Researcher: The target is the bifunctional (p)ppGpp synthetase/guanosine-3',5'-bis(diphosphate) 3'-pyrophosphohydrolase of a Candidatus Brocadiia bacterium, possibly just one domain.

Target sequence: MTKFFFFSNLKNMNIEALVDLLHHGQMRKTGEPYTSHLYAVRNILIEEGINDKAILESALLHDTLEDSDITREYLSLWFGNQVAGIVEAVTKSPSWNTSYCRMKSNLSEMQLAWIKYPEAILVKMADRLHNLRTIQGLPPHKWPLYLEETKTHLLPLFSQIMNNRLVRCLSFLAVMESLLSKLQQEIKKIEKSF

Starting antibody Fv, numbered sequentially along each chain: VH: QVQLVQSGAEVKKPGASVKVSCKASGYTFGVQIISWVRQAPGQGLEWMGWIFSNLGEFSYNQKLQGRVTMTTDTSTSTAYMELRSLRSDDTAVYYCARMPLLFPFEMLYWGQGTLVTVSS VL: DIVMTQSPDSLAVSLGERATINCKSSQSLYDSNFGVDPLTWYQQKPGQPPKLLIYWASTRESGVPDRFSGSGSGTDFTLTISSLQAEDVAVYYCQSFYGDIATFGQGTKLEIK

Predicted structure:
């Protein structure tokens, strides 16, 4: 017997189909669908040897909390508390071009979130690496600021958190170290093209 | 923030049609799930239907018996509700409401309402 | 079709006292795919659209004061205002979502005694 429960059955949609639906019609400045970025971020993590379902799902979902219609509660209902927590932690990013008081408050909130969900660091590193590899999608006048933000603020923050006693015990610390090295190398490549 | 702005009040004769628009703004995704709800003077809320045009899905209140058509224009982020063969008991305030994609069981953001008066 | 019945139709409560509004569905609302009851509470003030208060029977929407709470499961649901404020004068609606159909209760008018 066929039931008319279209919305209830959306829960059974595979994550790729859901992500494609959520980002339907969104394009990167390079002309491909925005979801190509999300898949590339997940693929970077797979290539580093990450096979944890929650981490890989979080990579696909990491931009969903930027929409006011989507909450941590909705993500938790669909994907569980771990995915919702990781995505929320990835979404908490400091702004280095704002006032000192606001910047310091944002850093404190982000540090607490990344200590609670250190998997978010992996996702953030892969996201930044893909953005550096595709830096041509930014207007050229924005490249120096993006590199300075990454080199002077984001990478030192990753290093600081990677030295945290609880983070140093994580099984994926070696992946974090590998990604950090790749980020540094990608910055050098871009600087050489100046 | 999400905002839904509806077209202005209408006065119609029995047998005519009305088409109410609902323009949405303030969200990142291009996906819309829009529900329509009406409220006759001094009465409760009556659900009319919803449309999820990205997937070609919709559901209408059977009491409207094929008199209603809901559409969207994604290029303008505008939803439309057309009610045909109007009767005097179709006099109501008509609301559009946005349903969240990840849990589309509730109506989170509402338009200001459009009064449609059907005078015999 | 689901029938949603609210009780009482109207209610007068003194400032600072507890208000309780009941909502009953003609059948269970439980959705096993999501693991929730899709029962929503709305507040509507005169001349305004409805405002979402509670979803999933008991989850408070962001920005809704702590004095509003929802409870219940299956067929029987309750909205509680723990300490009535003057701004809470409104009509309250429950809404089910079942089989892709939304159904509203008839509403409960809440007034200050």
């Amino acid at each position: 017997m066929t039931k008319f429960f279209f919305f209830s059955n959306l829960k059974n949609m595979n994550i790729e189909a859901l992500v494609d639906l959520l980002h339907h019609g969104q394009m990167r400045k390079t002309g491909e669908p925005y979801t190509s970025h999300l898949y590339a971020v997940r693929n970077i993590l797979i290539e580093e040897g990450i096979n944890d379902k929650a981490i890989l799902e979080s990579a696909l979902l990491h931009d969903t909390l930027e929409d006011s219609d989507i909450t941590r509660e909705y993500l938790s209902l669909w994907f569980g508390n771990q995915v919702a927590g990781i995505v929320e932690a990835v979404t908490k990013s400091p702004s280095w071009n704002t006032s000192y008081c606001r910047m310091k408050s944002n850093l404190s909130e982000m540090q607490l979130a990344w200590i609670k969900y250190p998997e978010a660091i992996l996702v953030k590193m892969a996201d930044r690496l893909h953005n550096l590899r595709t830096i041509q999608g930014l207007p050229p006048h924005k490249w120096p600021l993006y590199l300075e933000e990454t080199k002077t603020h984001l990478l030192p923050l990753f290093s600081q958190i990677m030295n945290n006693r609880l983070v140093r015990c994580l099984s994926f610390l070696a992946v974090m170290e590998s990604l950090l090295s790749k980020l540094q190398q990608e910055i050098k490549k871009i600087e050489k093209s100046f | 923030q999400v905002q839904l702005v509806q077209s202005g009040a209408e006065v119609k004769k029995p047998g005519a049609s009305v088409k109410v628009s609902c323009k949405a703004s303030g969200y990142t995704f291009g996906v819309q799930i829009i529900s329509w709800v009406r409220q006759a003077p001094g009465q409760g809320l009556e659900w009319m239907g919803w449309i999820f045009s990205n997937l070609g899905e919709f559901s209408y209140n059977q009491k409207l018996q094929g008199r209603v058509t809901m559409t969207t224009d994604t290029s303008t982020s505008t939803a439309y509700m057309e009610l045909r063969s109007l009767r005097s008991d179709d006099t109501a305030v008509y609301y559009c409401a946005r349903m969240p994609l990840l849990f589309p069981f509730e109506m989170l953001y509402w338009g200001q309402g459009t009064l449609v008066t059907v005078s015999s | 079709d689901i029938v949603m019945t609210q009780s009482p139709d109207s209610l007068a409560v003194s400032l600072g006292e507890r208000a309780t509004i009941n909502c009953k569905s003609s059948q269970s609302l439980y959705d096993s795919n999501f693991g929730v009851d899709p029962l929503t509470w709305y507040q509507q003030k005169p001349g305004q659209p409805p405002k979402l208060l509670i979803y999933w029977a008991s989850t408070r929407e962001s920005g809704v004061p702590d004095r509003f709470s929802g409870s219940g499961s299956g067929t029987d649901f309750t909205l509680t205002i723990s300490s009535l404020q003057a701004e809470d004068v409104a009509v309250y609606y429950c809404q089910s979502f079942y089989g892709d159909i939304a159904t509203f209760g008839q509403g409960t008018k809440l007034e200050i005694k």

Modeller: All structures and binding changes here are computed predictions, not measurements.

Researcher: Does VH F105G + VL N33D make the antibody bind better?

Modeller: No, predicted binding is far worse, with no reliable pose. Glycine removes the ring lying against target F7. VL N33 hydrogen-bonds to target S8 and N9, and aspartate's side chain cannot donate such bonds. Either change could be responsible.

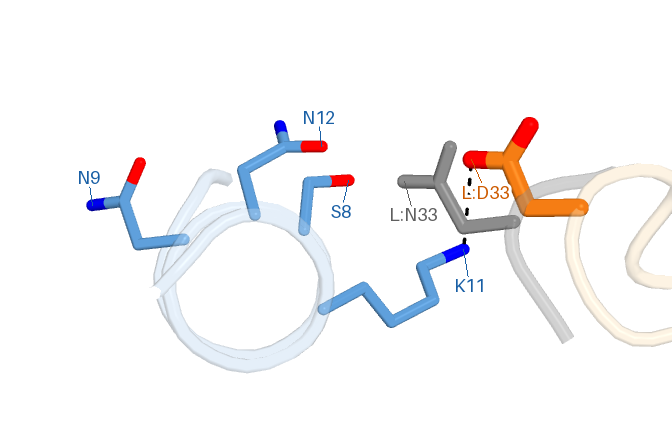
VL N33D near target S8, N9, K11 and N12, with the old side chain gray, the new one orange and the target blue. In every panel, a dashed line is a polar contact in that particular model; the description keeps to bonds found in a majority of the models.

Researcher: Is VH F29N + VL D100G predicted to bind more strongly?

Modeller: No, it appears far weaker and finds no dependable placement. VH F29 rests on target L22, H23, D67 and I70, a partly greasy patch that probably suits asparagine poorly. Glycine also removes VL D100's hydrogen bonds to the backbone of target F6 and F7.

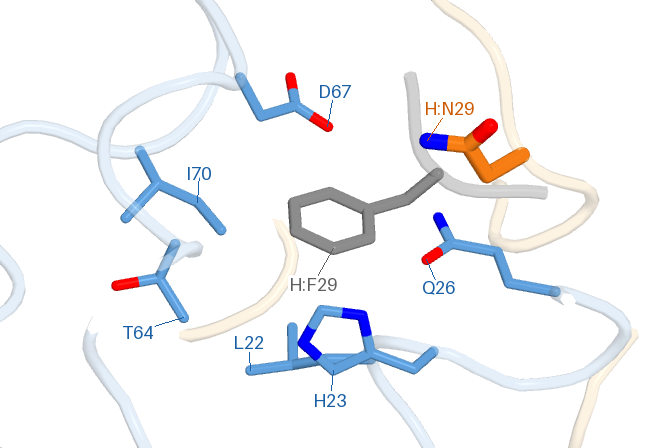
VH F29N, overlaid on the reference pose, near target L22, H23, D67 and I70.

Researcher: What is VH F29Y + VL N33D likely to do to binding?

Modeller: Likely diminish it. The tyrosine leaves the phenylalanine's patch for target Q26, perhaps because its hydroxyl is awkward to bury. VL D33 bonds to target S8 and K11 but loses N9, and VH L102 loses its backbone hydrogen bond to target W78.

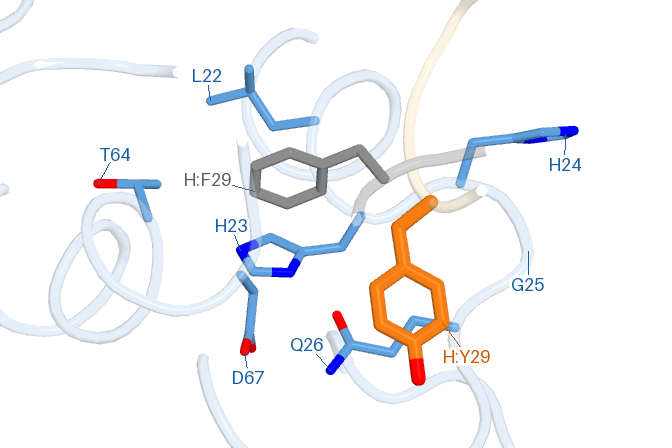
VH F29Y near target L22, H23, Q26 and D67.

Researcher: Would VH E106P + VL N33E help or hurt?

Modeller: Hurt badly, in the prediction, leaving no trustworthy pose. Proline cannot reproduce VH E106's hydrogen bond to target Y74 and may distort CDR-H3. Glutamate puts a longer, charged side chain where VL N33 meets target S8 and N9.

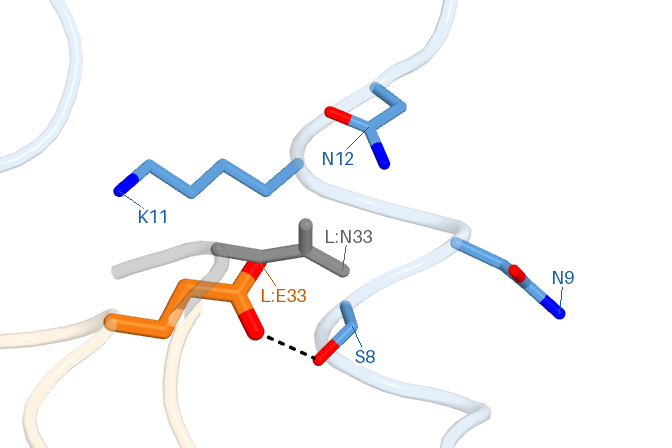
VL N33E near target S8, N9, K11 and N12.

Researcher: Would you expect VH F29W + VH E57F to loosen the hold?

Modeller: Yes, the modelled hold loosens greatly. Tryptophan occupies the same patch and adds target T64, though the backbone bond to D67 goes. VH F57 touches target F6 as glutamate did, while VH L55 loses F6. These modest shifts don't explain so large a drop.

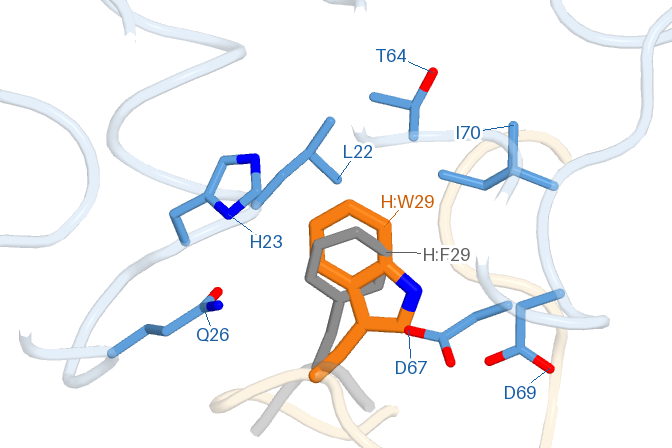
VH F29W near target L22, H23, T64, D67 and I70.

Researcher: What is the net effect of VH L55M + VH R98N?

Modeller: A large predicted loss, with no settled pose. Asparagine gives up VH R98's salt bridge to target D69, and floppier methionine replaces a leucine fitted against target F6 and L21. Their effects can't be separated.

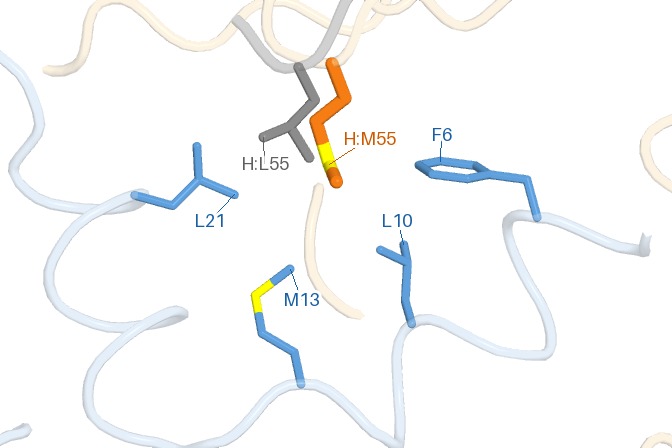
VH L55M near target F6, L10, M13 and L21.

Researcher: Does VH F29Y + VH L101I improve binding?

Modeller: No, computed binding goes down. Isoleucine keeps the leucine's contacts with target L21 and L22, but tyrosine again moves out, toward target G25 and Q26, and the VH L102 bond to W78 again disappears. That repetition casts suspicion on tyrosine.

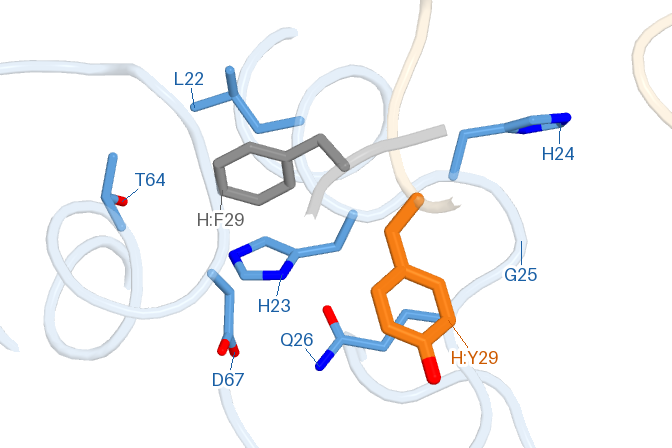
VH F29Y near target L22, H23, G25 and Q26.

Researcher: Is VH P104L + VL N33D predicted to bind more strongly?

Modeller: Yes, it appears stronger, and it becomes the reference. Proline touched only target F7, whereas leucine also reaches L77, plausibly linking two hydrophobic surfaces. VL D33 trades the S8 and N9 bonds for a backbone bond to target K11. The pose shifts, and VH F29 leaves target L22 and I70. Leucine is a tempting explanation, since VL N33D also appeared in two weaker variants, but neither change is isolated.

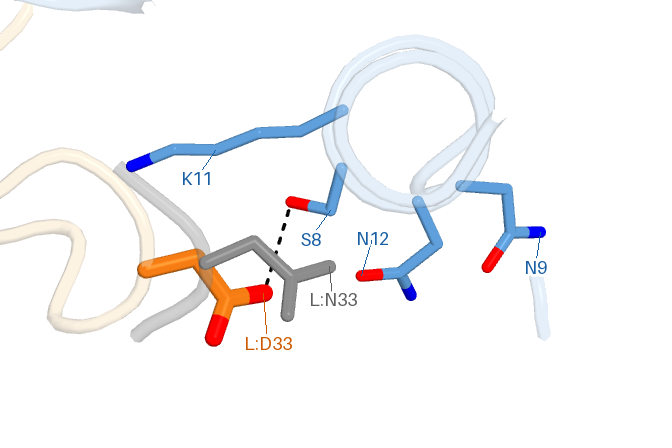
VL N33D near target S8, N9, K11 and N12.

Researcher: What is VH V31P + VH N54P likely to do?

Modeller: Likely enhance binding, so both join the earlier pair in the reference. VH P31 gives up valine's backbone hydrogen bond to target L21, but keeps touching L21 and H24 and adds L22. VH P54, like the asparagine, only grazes the target. VH F29 now sits against target L22, H23, T64, S68 and I70. The prolines may stiffen their loops in a useful shape.

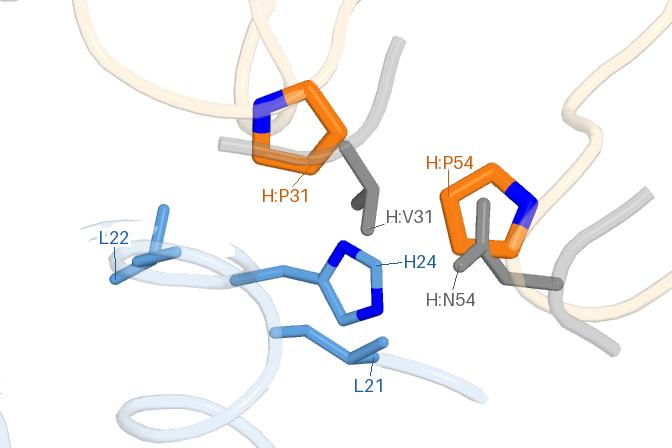
VH V31P and VH N54P near target L21, L22 and H24.

Researcher: Would VH F105L + VL F34Q help or hurt?

Modeller: Hurt severely, by prediction, and no convincing pose remains. VH F105 only brushes target F7 in the reference, but VL F34 spans target F7, K11, L77 and W78. Polar glutamine on that largely hydrophobic surface is the likelier culprit.

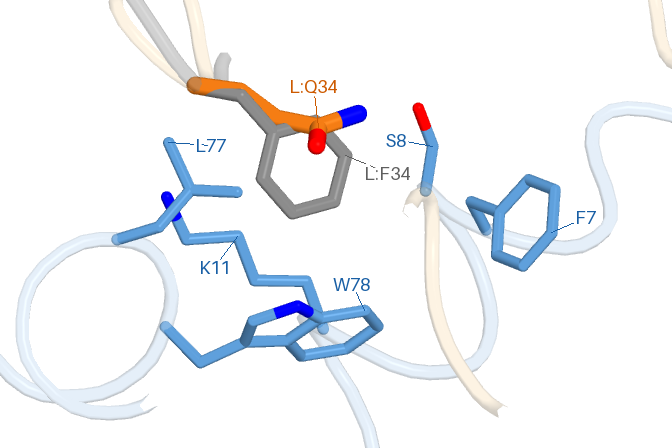
VL F34Q, overlaid on the reference pose, near target F7, K11, L77 and W78.

Researcher: Would you expect VH G30T + VL G99Y to loosen the hold?

Modeller: Yes, it is predicted to loosen. Both glycines made little contact. Threonine now meets target S68 and tyrosine meets K3 and F5, but VH F29 loses target H23 and T64, and VH Y27 loses D67. The added bulk may unseat existing contacts.

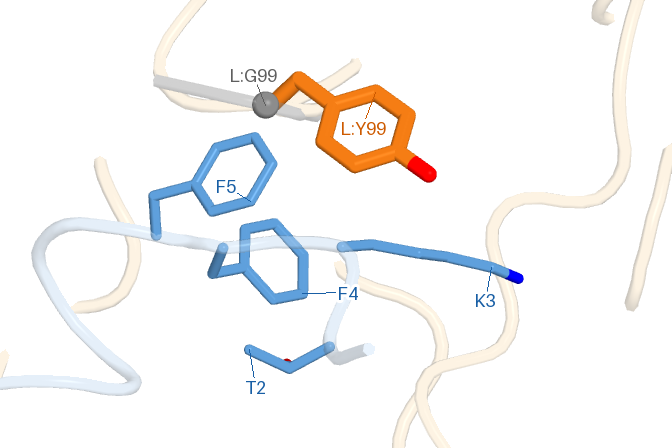
VL G99Y near target T2, K3, F4 and F5.

Researcher: What is the net effect of VH F29R + VL G99Y?

Modeller: Essentially none is predicted, so the reference stays. Arginine leaves the hydrophobic patch for the target's acidic loop, bonding to the E66 and S68 backbone and forming a salt bridge with D69. Those polar contacts may offset the lost packing. VL Y99 again meets target K3 and F5, adding a backbone bond to K3.

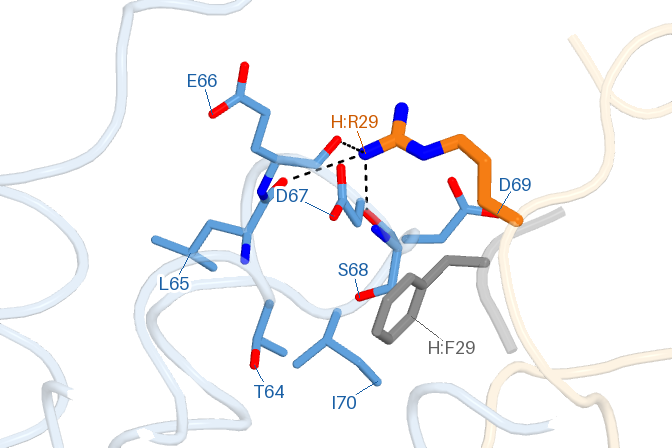
VH F29R near target E66, D67, S68 and D69.

Researcher: Does VH M107F + VL G99Y improve binding?

Modeller: No, modelled binding is worse. Neither residue at VH 107 touches the target consistently, so any effect there is probably indirect. VL Y99 repeats its K3 and F5 contacts, while VH F29 loses target T64 and I70, and VH P31 loses L22. Gripping the target's N-terminus apparently doesn't compensate.

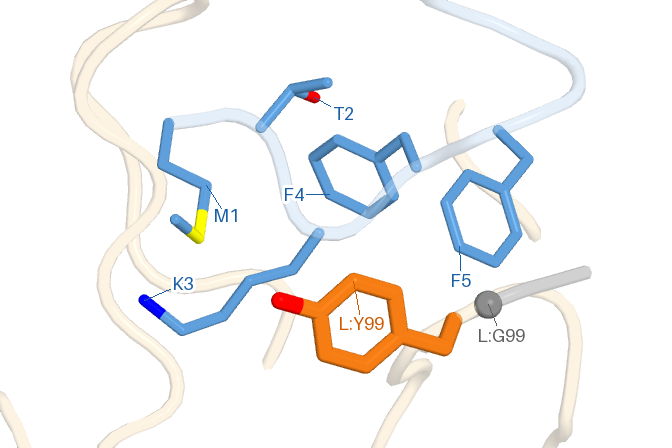
VL G99Y near target residues M1 through F5.

Researcher: Is VH E57D + VH L101A predicted to bind more strongly?

Modeller: No, it appears much weaker, without a reliable pose. VH L101 nestles among target F6, L10, L21 and L22, where alanine would probably leave a cavity. Aspartate also shortens the side chain that reaches target F6 from VH 57.

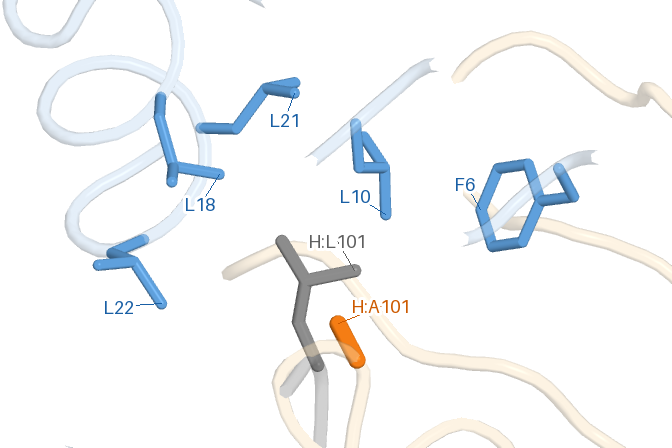
VH L101A, overlaid on the reference pose, near target F6, L10, L21 and L22.

Researcher: What is VH P100I + VH F103V likely to do?

Modeller: Likely diminish binding sharply, with no clear placement. VH P100 touches target I70 and may set CDR-H3's shape, while VH F103 lies against target D69 and Y74. Both replacements are hydrophobic, which suggests that shape and reach matter too.

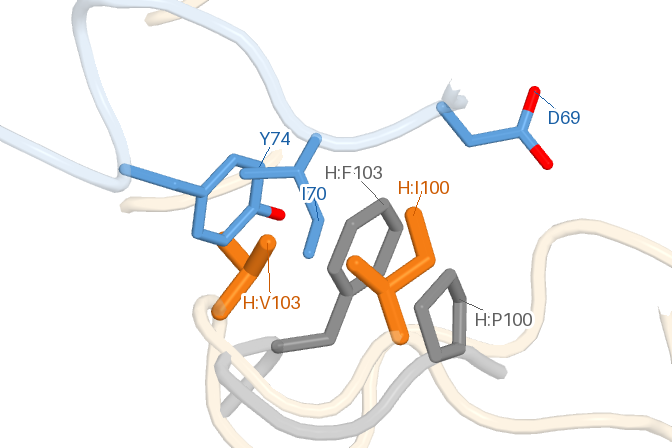
VH P100I and VH F103V, overlaid on the reference pose, near target D69, I70 and Y74.

Researcher: Would VH G30T + VH L108A help or hurt?

Modeller: Hurt greatly, as modelled, leaving no credible pose. Alanine trims away the leucine that meets target D69. Threonine again replaces the glycine skimming target L22, possibly restricting a bend that CDR-H1 needs.

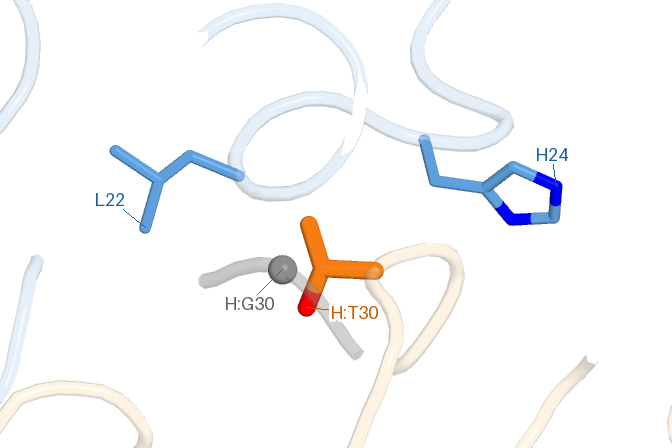
VH G30T, overlaid on the reference pose, near target L22 and H24.

Researcher: Would you expect VL F34Y + VL Y55F to loosen the hold?

Modeller: Yes, the predicted hold is far looser, with no dependable pose. One change adds a hydroxyl beside target F7, L77 and W78, and the other removes one from a framework residue touching target Y74. Both VL F34 replacements add polarity and accompany large losses, though neither comes alone.

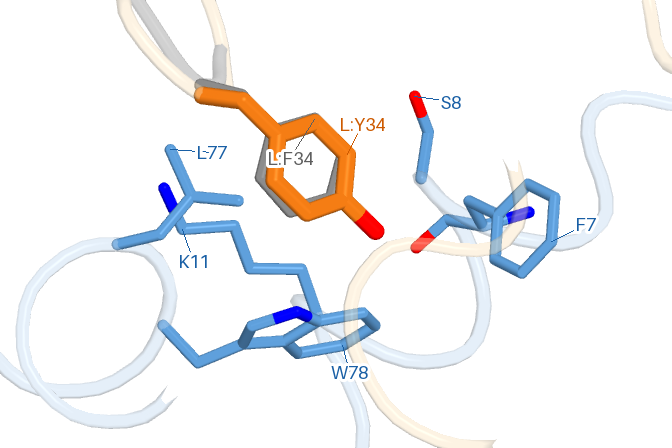
VL F34Y, overlaid on the reference pose, near target F7, K11, L77 and W78.

Researcher: Which design comes out best overall?

Modeller: The reference carrying VH V31P + VH N54P + VH P104L + VL N33D. It is predicted to bind far better than the start, with a confidently modelled interface.

Its sequence: VH: QVQLVQSGAEVKKPGASVKVSCKASGYTFGPQIISWVRQAPGQGLEWMGWIFSPLGEFSYNQKLQGRVTMTTDTSTSTAYMELRSLRSDDTAVYYCARMPLLFLFEMLYWGQGTLVTVSS VL: DIVMTQSPDSLAVSLGERATINCKSSQSLYDSDFGVDPLTWYQQKPGQPPKLLIYWASTRESGVPDRFSGSGSGTDFTLTISSLQAEDVAVYYCQSFYGDIATFGQGTKLEIK

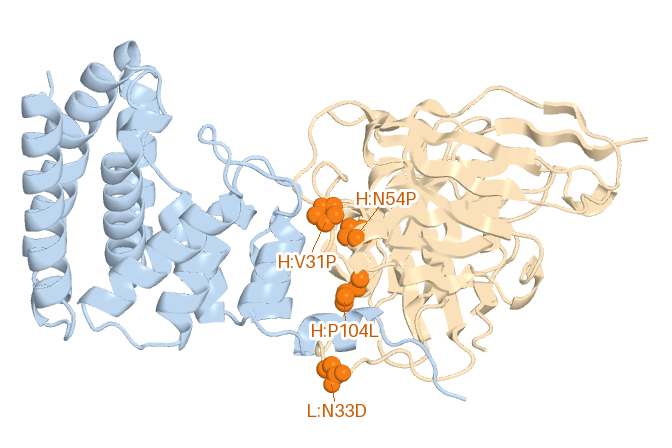
The whole final complex, with the target pale blue, the binder pale orange and side chains differing from the start as orange spheres.

Researcher: What does this target want from a binder?

Modeller: The predictions favor closely fitted nonpolar side chains on its hydrophobic face. Leucines at VH 101, 102 and 104 together cover target F6, F7, L10, L21, L22, I70, L77 and W78. Phenylalanine suits VL 34 against target F7, L77 and W78, VH 103 against Y74, and VH 29 against L22 and I70, although arginine there can switch to the acidic loop in a variant that scores comparably.

The favored design also has prolines at VH 31 and 54, and hydrogen bonds from VH E106 to target Y74, VH Y109 to D69, VL D33 to K11, and VL D100 to the F5 and F6 backbone.

The predictions discourage shrinking the CDR-H3 hydrophobic residues, adding hydroxyls or amides at VH 29 or VL 34, and enlarging the glycines at VH 30 or VL 99 just to gain contacts. Since every change comes paired, each single-position preference remains an inference.